The target is an L7Ae/L30e/S12e/Gadd45 family ribosomal protein from Negativibacillus.

Target sequence: MSSQQQISLLSLARRAGKLVLGFDRVAEALRDGKGKGVFCTADLSEKSRKELSFTAQKYGMQPVVLAVTMDQVQHACGKRSGVIALCDEGFSKKLSQLSQLPQDPVS

Starting minibinder: DEEDDDDDDDEEIRFILEIFAEILDDYLSQGDESEDEERIEEMYRIFADVLRDMGNEEAVDELERLFNEYMNS

Co-folded model of the target and the binder:
């Protein structure tokens, strides 16, 4: 349920021109001050999470872990990535709220 | 003809309208001026295109009502 809403929000953000995908592009958006929120997929590797956390910390941010996978991002947004930035405060706030909902573990 | 759609489309349409309303409310709370109007108009066009692609004229009308209410406040 919450993963479907997260994907819908990402698709809307992409159409609005507020979605950034890929580690290098996300890092650039944060450096330029355009990134308002940083997120990663549930299946991002531990090494990549640590690198993203380190980079985001330089700009006073912490990545929020989503319930979605890189395959779901590719399907909804057209590019496979485990690293995401949103360049609009409204979209970023809503996505963070959706990610705070309890995640159901796969039984 | 997308007549074999089920209730999932109605739920997604409500979610889309809810997001738009929350963005409007956030901008109204900030009290900013001309920059907010340009952003809201751009988002209105994008959201309207999404709803039109889904074929729900009532949702497009509701989005327009929300947008007009903001612009007339």
């Amino acid at each position: 349920m919450s993963s479907q809403q997260q994907i819908s929000l990402l698709s809307l953000a992409r159409r609005a021109g507020k979605l950034v995908l890929g580690f290098d592009r996300v890092a650039e958006a944060l450096r330029d001050g355009k990134g308002k929120g940083v997120f990663c997929t549930a299946d991002l590797s531990e090494k990549s999470r640590k690198e993203l956390s380190f980079t985001a910390q330089k700009y006073g941010m912490q990545p929020v872990v989503l319930a979605v996978t890189m395959d779901q991002v590719q399907h909804a947004c057209g590019k496979r990535s485990g690293v995401i930035a949103l360049c609009d405060e409204g979209f970023s706030k809503k996505l963070s709220q959706l990610s705070q909902l309890p995640q159901d573990p796969v039984s | 003809d997308e007549e074999d759609d089920d209730d999932d489309d109605d739920e997604e349409i409500r979610f889309i309208l809810e997001i738009f309303a929350e963005i409007l409310d956030d901008y109204l709370s900030q009290g900013d001026e001309s920059e907010d109007e340009e952003r809201i108009e751009e988002m209105y066009r994008i959201f309207a295109d999404v709803l039109r692609d889904m074929g729900n004229e009532e949702a497009v009308d509701e989005l327009e009502r929300l947008f007009n209410e903001y612009m007339n406040s």

All structures and binding changes here come from computer prediction, not laboratory measurement.

## Mutant 1: I19K/E22R

Problem: The starting binder is the first template. How does it fare with I19K/E22R in helix 1?

Solution: Predicted binding is much weaker. In the template, Ile19 rests against target Leu9, and Glu22 forms a salt bridge with target Lys94. The mutant cannot be placed reliably. A charge beside leucine and an arginine facing lysine could both be costly, but their effects are not separated.

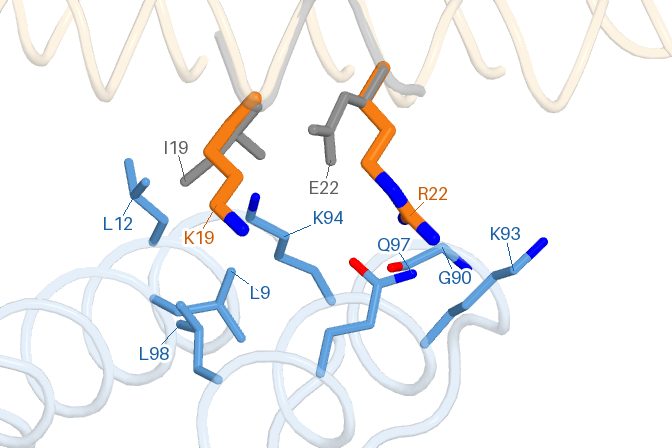
I19K/E22R is laid onto the earlier design's pose near target Leu9 and Lys94, with old side chains gray, new ones orange and target residues blue. Only one of the repeated predictions is pictured each time, with dashes for its possible hydrogen bonds; the description keeps to bonds found in a majority of the models.

## Mutant 2: I19S/I46T

Problem: What follows from I19S/I46T, which puts a small polar residue in each helix?

Solution: The mutant is predicted to bind more tightly and becomes the template. Ser19 only grazes target Leu9 and Lys94, while Thr46 keeps isoleucine's contacts with target Arg15 and Ala16. Elsewhere, binder Phe15 gains contact with target Leu9, binder Phe47 with Leu12, and binder Asp26 with Lys93. Smaller side chains may let the helices settle closer, though neither swap can be credited alone.

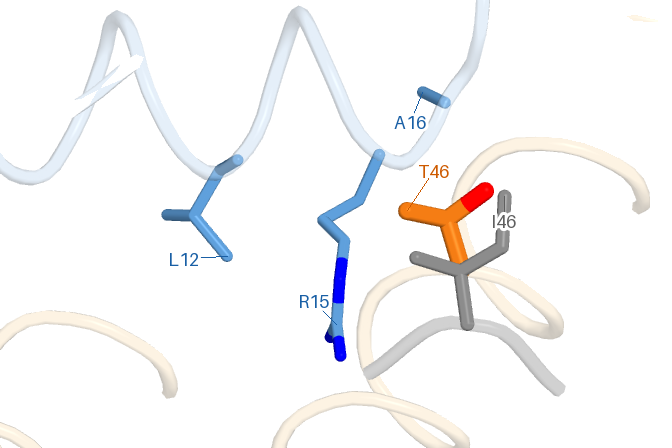
I46T is shown with target Leu12, Arg15 and Ala16.

## Mutant 3: S19D

Problem: How does S19D, a negative charge in helix 1, affect binding?

Solution: Predicted binding is far weaker, so Ser19 stays. The serine lightly touches target Leu9 and Lys94, whereas aspartate leaves no dependable model of the complex. Despite the nearby lysine, shedding water from a charged group beside leucine probably costs too much, which would also fit the earlier Lys19 mutant.

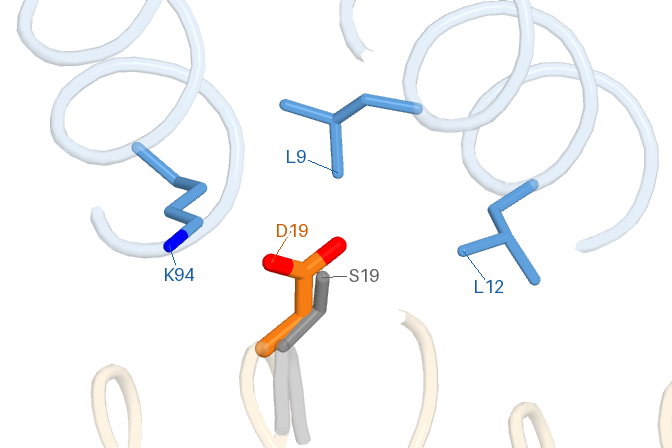
S19D is shown with target Leu9, Leu12 and Lys94.

## Mutant 4: F15I/E42L

Problem: What happens with F15I/E42L, an aliphatic side chain in each helix?

Solution: This mutant is predicted to bind much more weakly and is dropped. The template's Phe15 nestles among target Gln5, Ser8, Leu9 and Leu98, and its Glu42 pairs with target Lys18. Isoleucine lacks the broad ring and leucine lacks the charge. Either loss could matter, and the mutant's position on the target is too uncertain to tell.

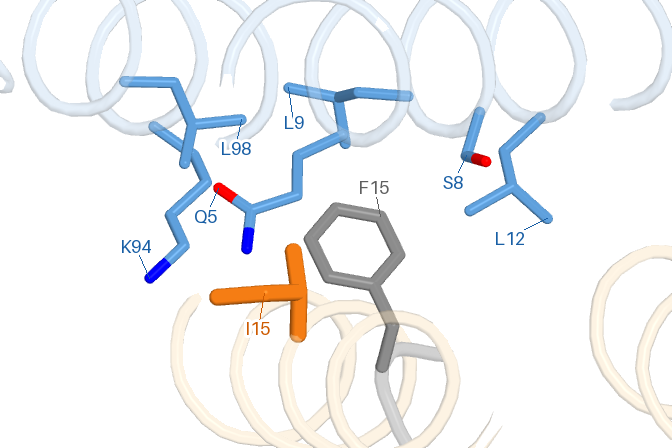
F15I is shown with target Gln5, Ser8, Leu9 and Leu98.

## Mutant 5: I16V/D53E

Problem: I16V/D53E shortens a side chain in helix 1 and lengthens one in helix 2. What results?

Solution: Predicted binding is about the same, and the template stands. Binder Val16 only brushes target Leu12, which isoleucine packs against. Binder Glu53 preserves the salt bridge to target Arg15, and binder Tyr27 gains packing against target Asp88. Both swaps keep their chemical character, which may explain the tolerance.

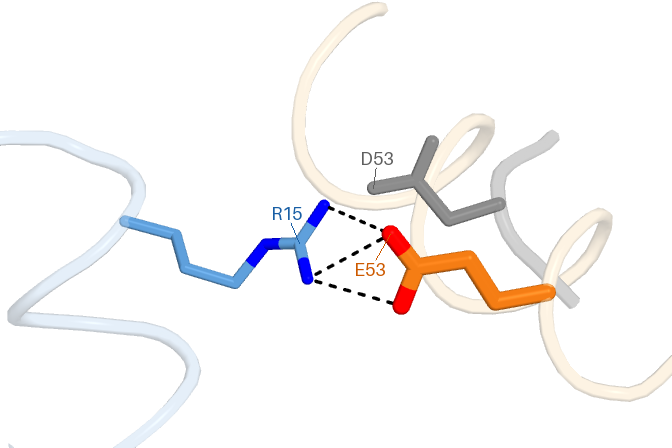
D53E is shown with target Arg15.

## Mutant 6: E12D/Y27F

Problem: E12D/Y27F trims a methylene and a hydroxyl from helix 1. How does the mutant compare?

Solution: Its predicted binding is much weaker, and it is set aside. In the template, Glu12 just reaches target Ser8, while Tyr27 hydrogen bonds to target Asp88 and lies against Gly90. The mutant has no reliable bound arrangement. Phenylalanine cannot make that hydrogen bond, a plausible cause, but the shorter Asp12 may contribute.

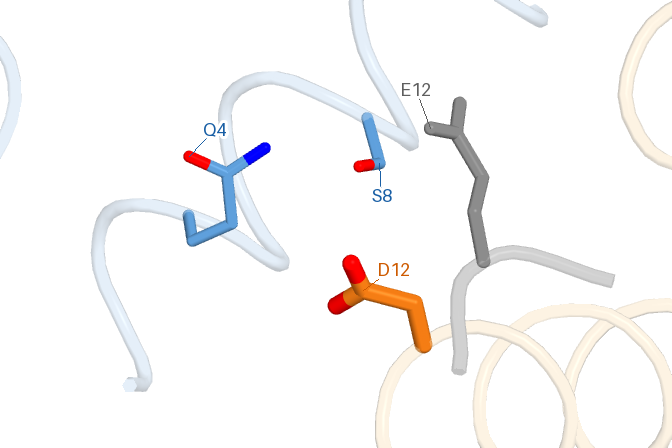
E12D is shown with target Gln4 and Ser8.

## Mutant 7: D26Q

Problem: What does D26Q do by removing a charge from helix 1?

Solution: Predicted binding is essentially unchanged, so Asp26 remains. Aspartate both packs against target Lys93 and forms a salt bridge with it, while glutamine keeps only the packing. That charge pair apparently adds little.

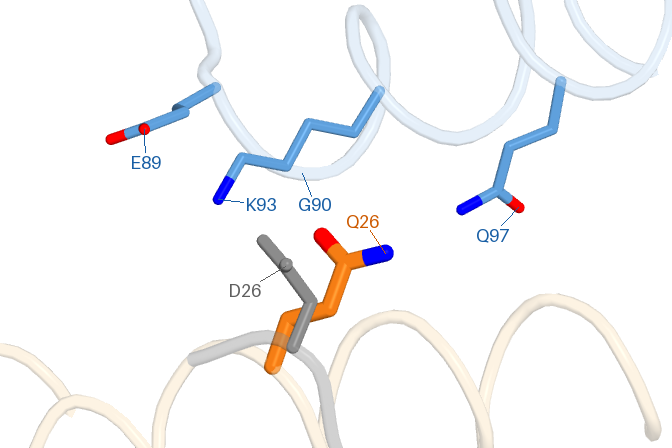
D26Q is shown with target Glu89, Gly90 and Lys93.

## Mutant 8: E42R

Problem: What comes of reversing a charge in helix 2 with E42R?

Solution: The mutant is predicted to bind more weakly and is not kept. Binder Glu42 forms a salt bridge with target Lys18, whereas Arg42 puts a positive charge beside that lysine. Attraction likely turns into repulsion. Loss of the same bridge may also have contributed in F15I/E42L.

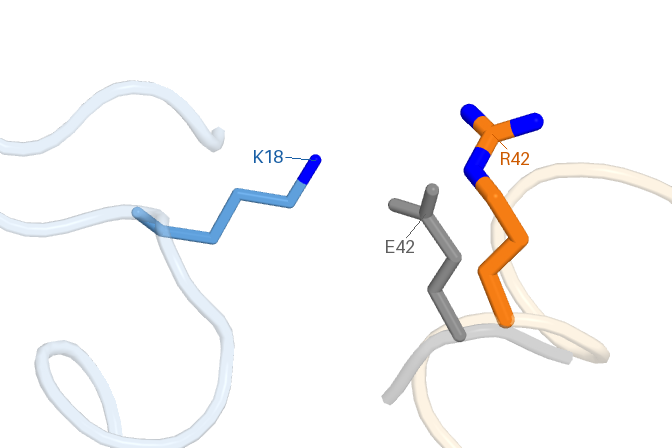
E42R is shown with target Lys18.

## Mutant 9: F15L

Problem: How does F15L, exchanging one hydrophobic residue for another in helix 1, turn out?

Solution: Predicted binding is far weaker, and the template keeps Phe15. Its ring spans target Gln5, Ser8, Leu9 and Leu98, but leucine yields no trustworthy placement of the binder. Taken with the Ile15 mutant, this suggests that the site needs a large, flat side chain as well as a hydrophobic one.

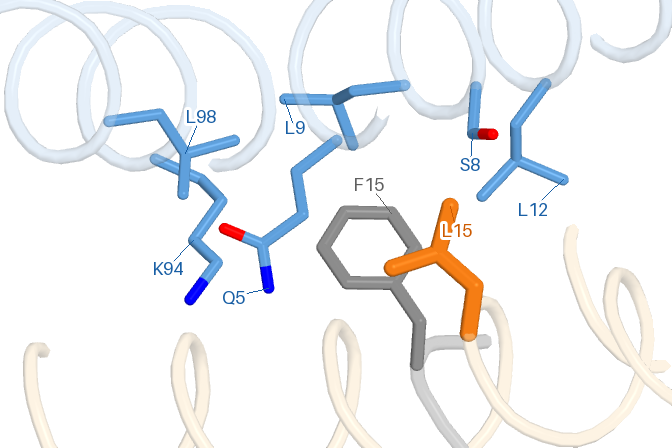
F15L is shown with target Gln5, Ser8, Leu9 and Leu98.

## Mutant 10: D26T

Problem: What is the effect of D26T, a short, branched side chain in helix 1?

Solution: Predicted binding is stronger, making this the new template. Binder Thr26 gives up the salt bridge to target Lys93 but packs against Glu89 and Gly90 as well as Lys93. Binder Tyr27 also gains packing on target Asp88, and binder Gln30 on Glu89. Since neutral glutamine made little difference, threonine's compact shape probably matters more than the loss of charge.

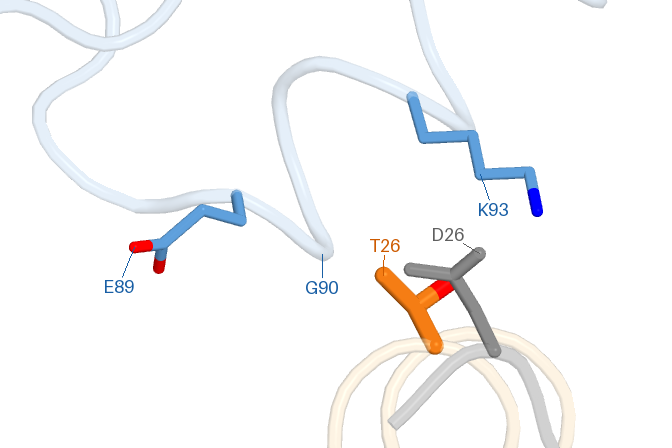
D26T is shown with target Glu89, Gly90 and Lys93.

## Mutant 11: F15Y

Problem: F15Y adds a hydroxyl to a ring in helix 1. How does binding respond?

Solution: The mutant is predicted to bind much more weakly, so Phe15 stays. Phenylalanine now contacts target Gln5, Ser8, Leu9, Lys94 and Leu98. Tyrosine adds a hydrogen bond to the backbone of target Gln5 but loses Leu9. The hydroxyl may shift the ring out of a snug nonpolar fit, at a cost the new bond does not repay.

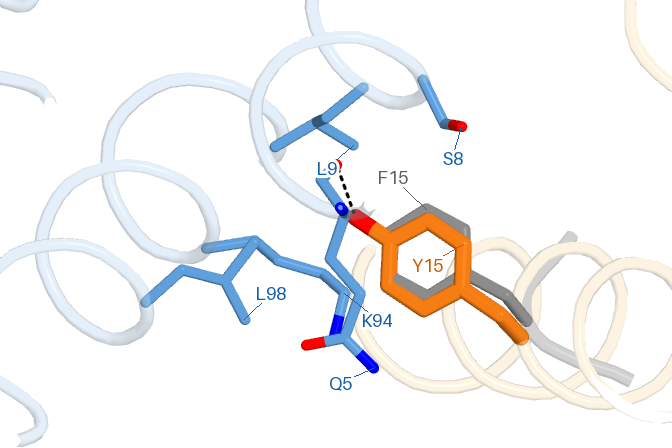
F15Y is shown with target Gln5, Ser8, Leu9, Lys94 and Leu98.

## Mutant 12: M43T

Problem: What happens when M43T shortens a side chain in helix 2?

Solution: This mutant is predicted to bind more tightly and takes over as the template. Binder Met43 lies against target Ala16 and Phe91, whereas Thr43 only skims Phe91. Binder Tyr27 gains packing on target Gly90, while binder Arg39 loses its salt bridge to target Asp88. These contacts do not readily explain the gain, though less bulk might ease the fit.

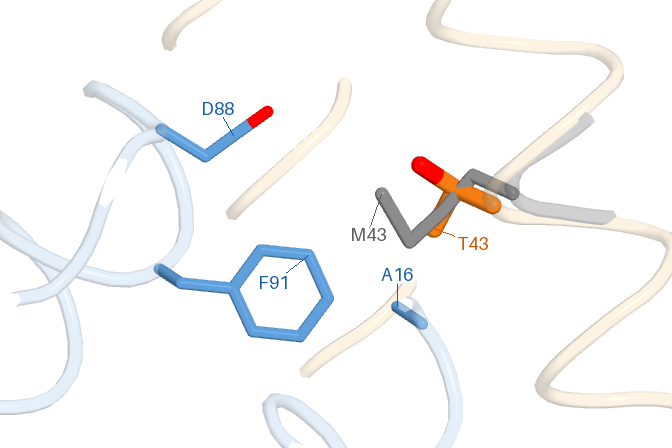
M43T is shown with target Ala16, Asp88 and Phe91.

## Mutant 13: E12N/V50S

Problem: How does E12N/V50S, with a neutral polar residue in each helix, compare with the template?

Solution: Predicted binding is weaker, and neither swap is kept. Binder Asn12 hydrogen bonds to target Ser8, as Glu12 now does. Binder Ser50 makes only glancing contact with target Leu12 and Arg15, where valine packs, although binder Thr46 picks up Leu12. Lost hydrophobic packing is the likelier cause, but the swaps are not tested separately.

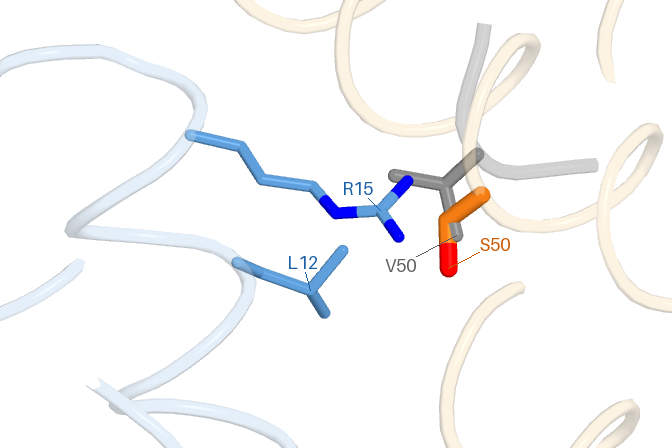
V50S is shown with target Leu12 and Arg15.

## Mutant 14: G31F

Problem: What does G31F do by placing an aromatic ring in a binder loop?

Solution: Predicted binding stays about level, and Gly31 is retained. Neither glycine nor phenylalanine touches the target consistently, so the added ring seems to have nothing to grip.

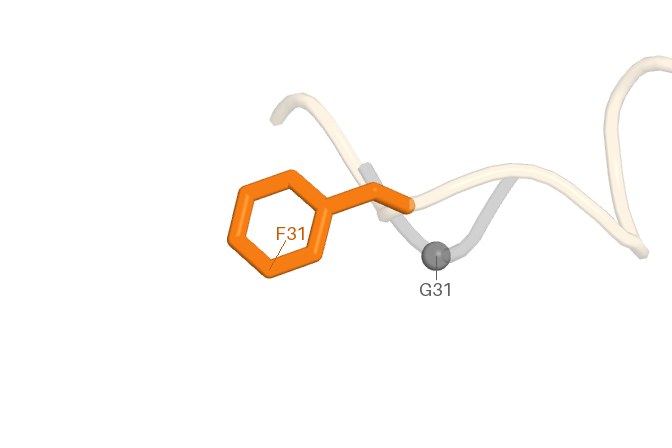
G31F is shown with no target residue close enough to draw.

## Mutant 15: I16Q

Problem: What follows when I16Q brings an amide into helix 1?

Solution: The mutant is predicted to bind more weakly, so Ile16 stays. Both side chains touch target Leu12 only lightly, but with glutamine, binder Phe15 loses contact with target Leu9. Since valine was tolerated alongside D53E, a nonpolar residue here may help seat the neighboring ring.

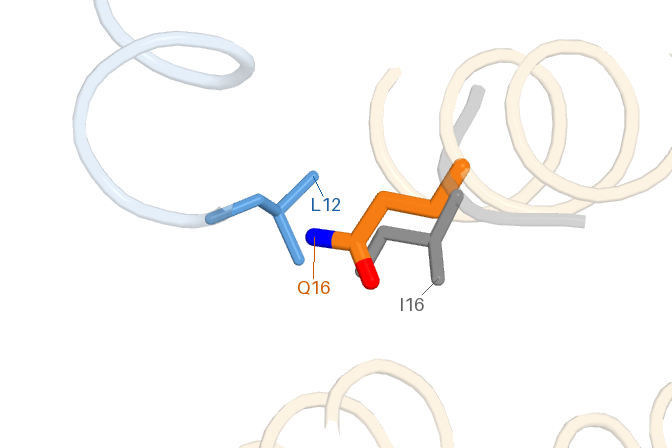
I16Q is shown with target Leu12.

## Mutant 16: F15Y

Problem: How does F15Y fare in a template that now carries Thr43?

Solution: Predicted binding is weaker, though by less than before, and the swap is dropped. Binder Tyr15 again hydrogen bonds to the backbone of target Gln5 and keeps Ser8, Lys94 and Leu98 while losing Leu9. The repeat supports the inference that the plain ring fits best.

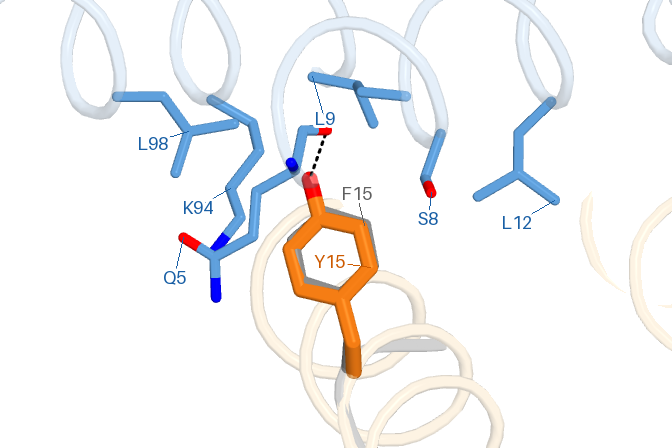
F15Y is shown with target Gln5, Ser8, Leu9, Lys94 and Leu98.

## What the target wants

The best design carries I19S/D26T/M43T/I46T. It has a confidently modelled interface and is predicted to bind much more tightly than the starting binder.

Final sequence: DEEDDDDDDDEEIRFILESFAEILDTYLSQGDESEDEERIEETYRTFADVLRDMGNEEAVDELERLFNEYMNS

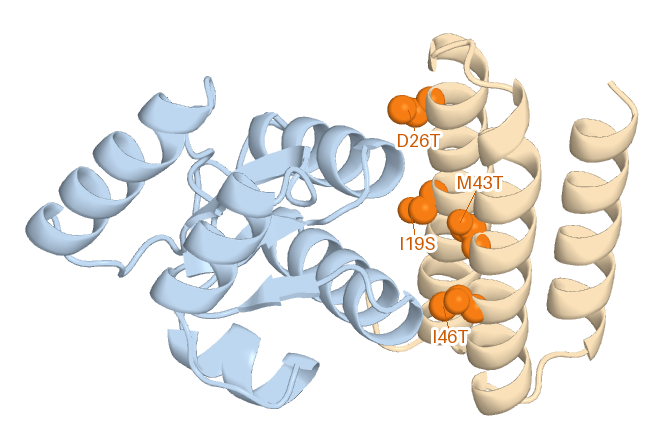
The whole final complex is shown with the target pale blue, the binder pale orange and side chains that differ from the start as orange spheres.

The predictions favor a hydrophobic center built on binder Phe15, which fills the site around target Leu9 and Leu98. Binder Ile23 and Phe47, neither of them varied, cover target Phe91. Nonpolar side chains seem best at binder positions 16 and 50, beside target Leu12.

Around this center, they favor small, neutral residues on the binder: Thr26 against target Glu89, Gly90 and Lys93, Thr43 near Phe91, and Ser19 with Thr46, tested as a pair.

The modelled polar contacts call for acidic residues at binder positions 22, 42 and 53, facing target Lys94, Lys18 and Arg15, with only position 42 tested alone. Binder Tyr27 and Glu12 supply hydrogen bonds to target Asp88 and Ser8.

The predictions argue against aliphatic residues or tyrosine at binder position 15, glutamine at 16, a charge at 19 and a positive charge at 42. On the weaker evidence of paired swaps, they also discourage Arg22, Phe27 and Ser50 in the binder.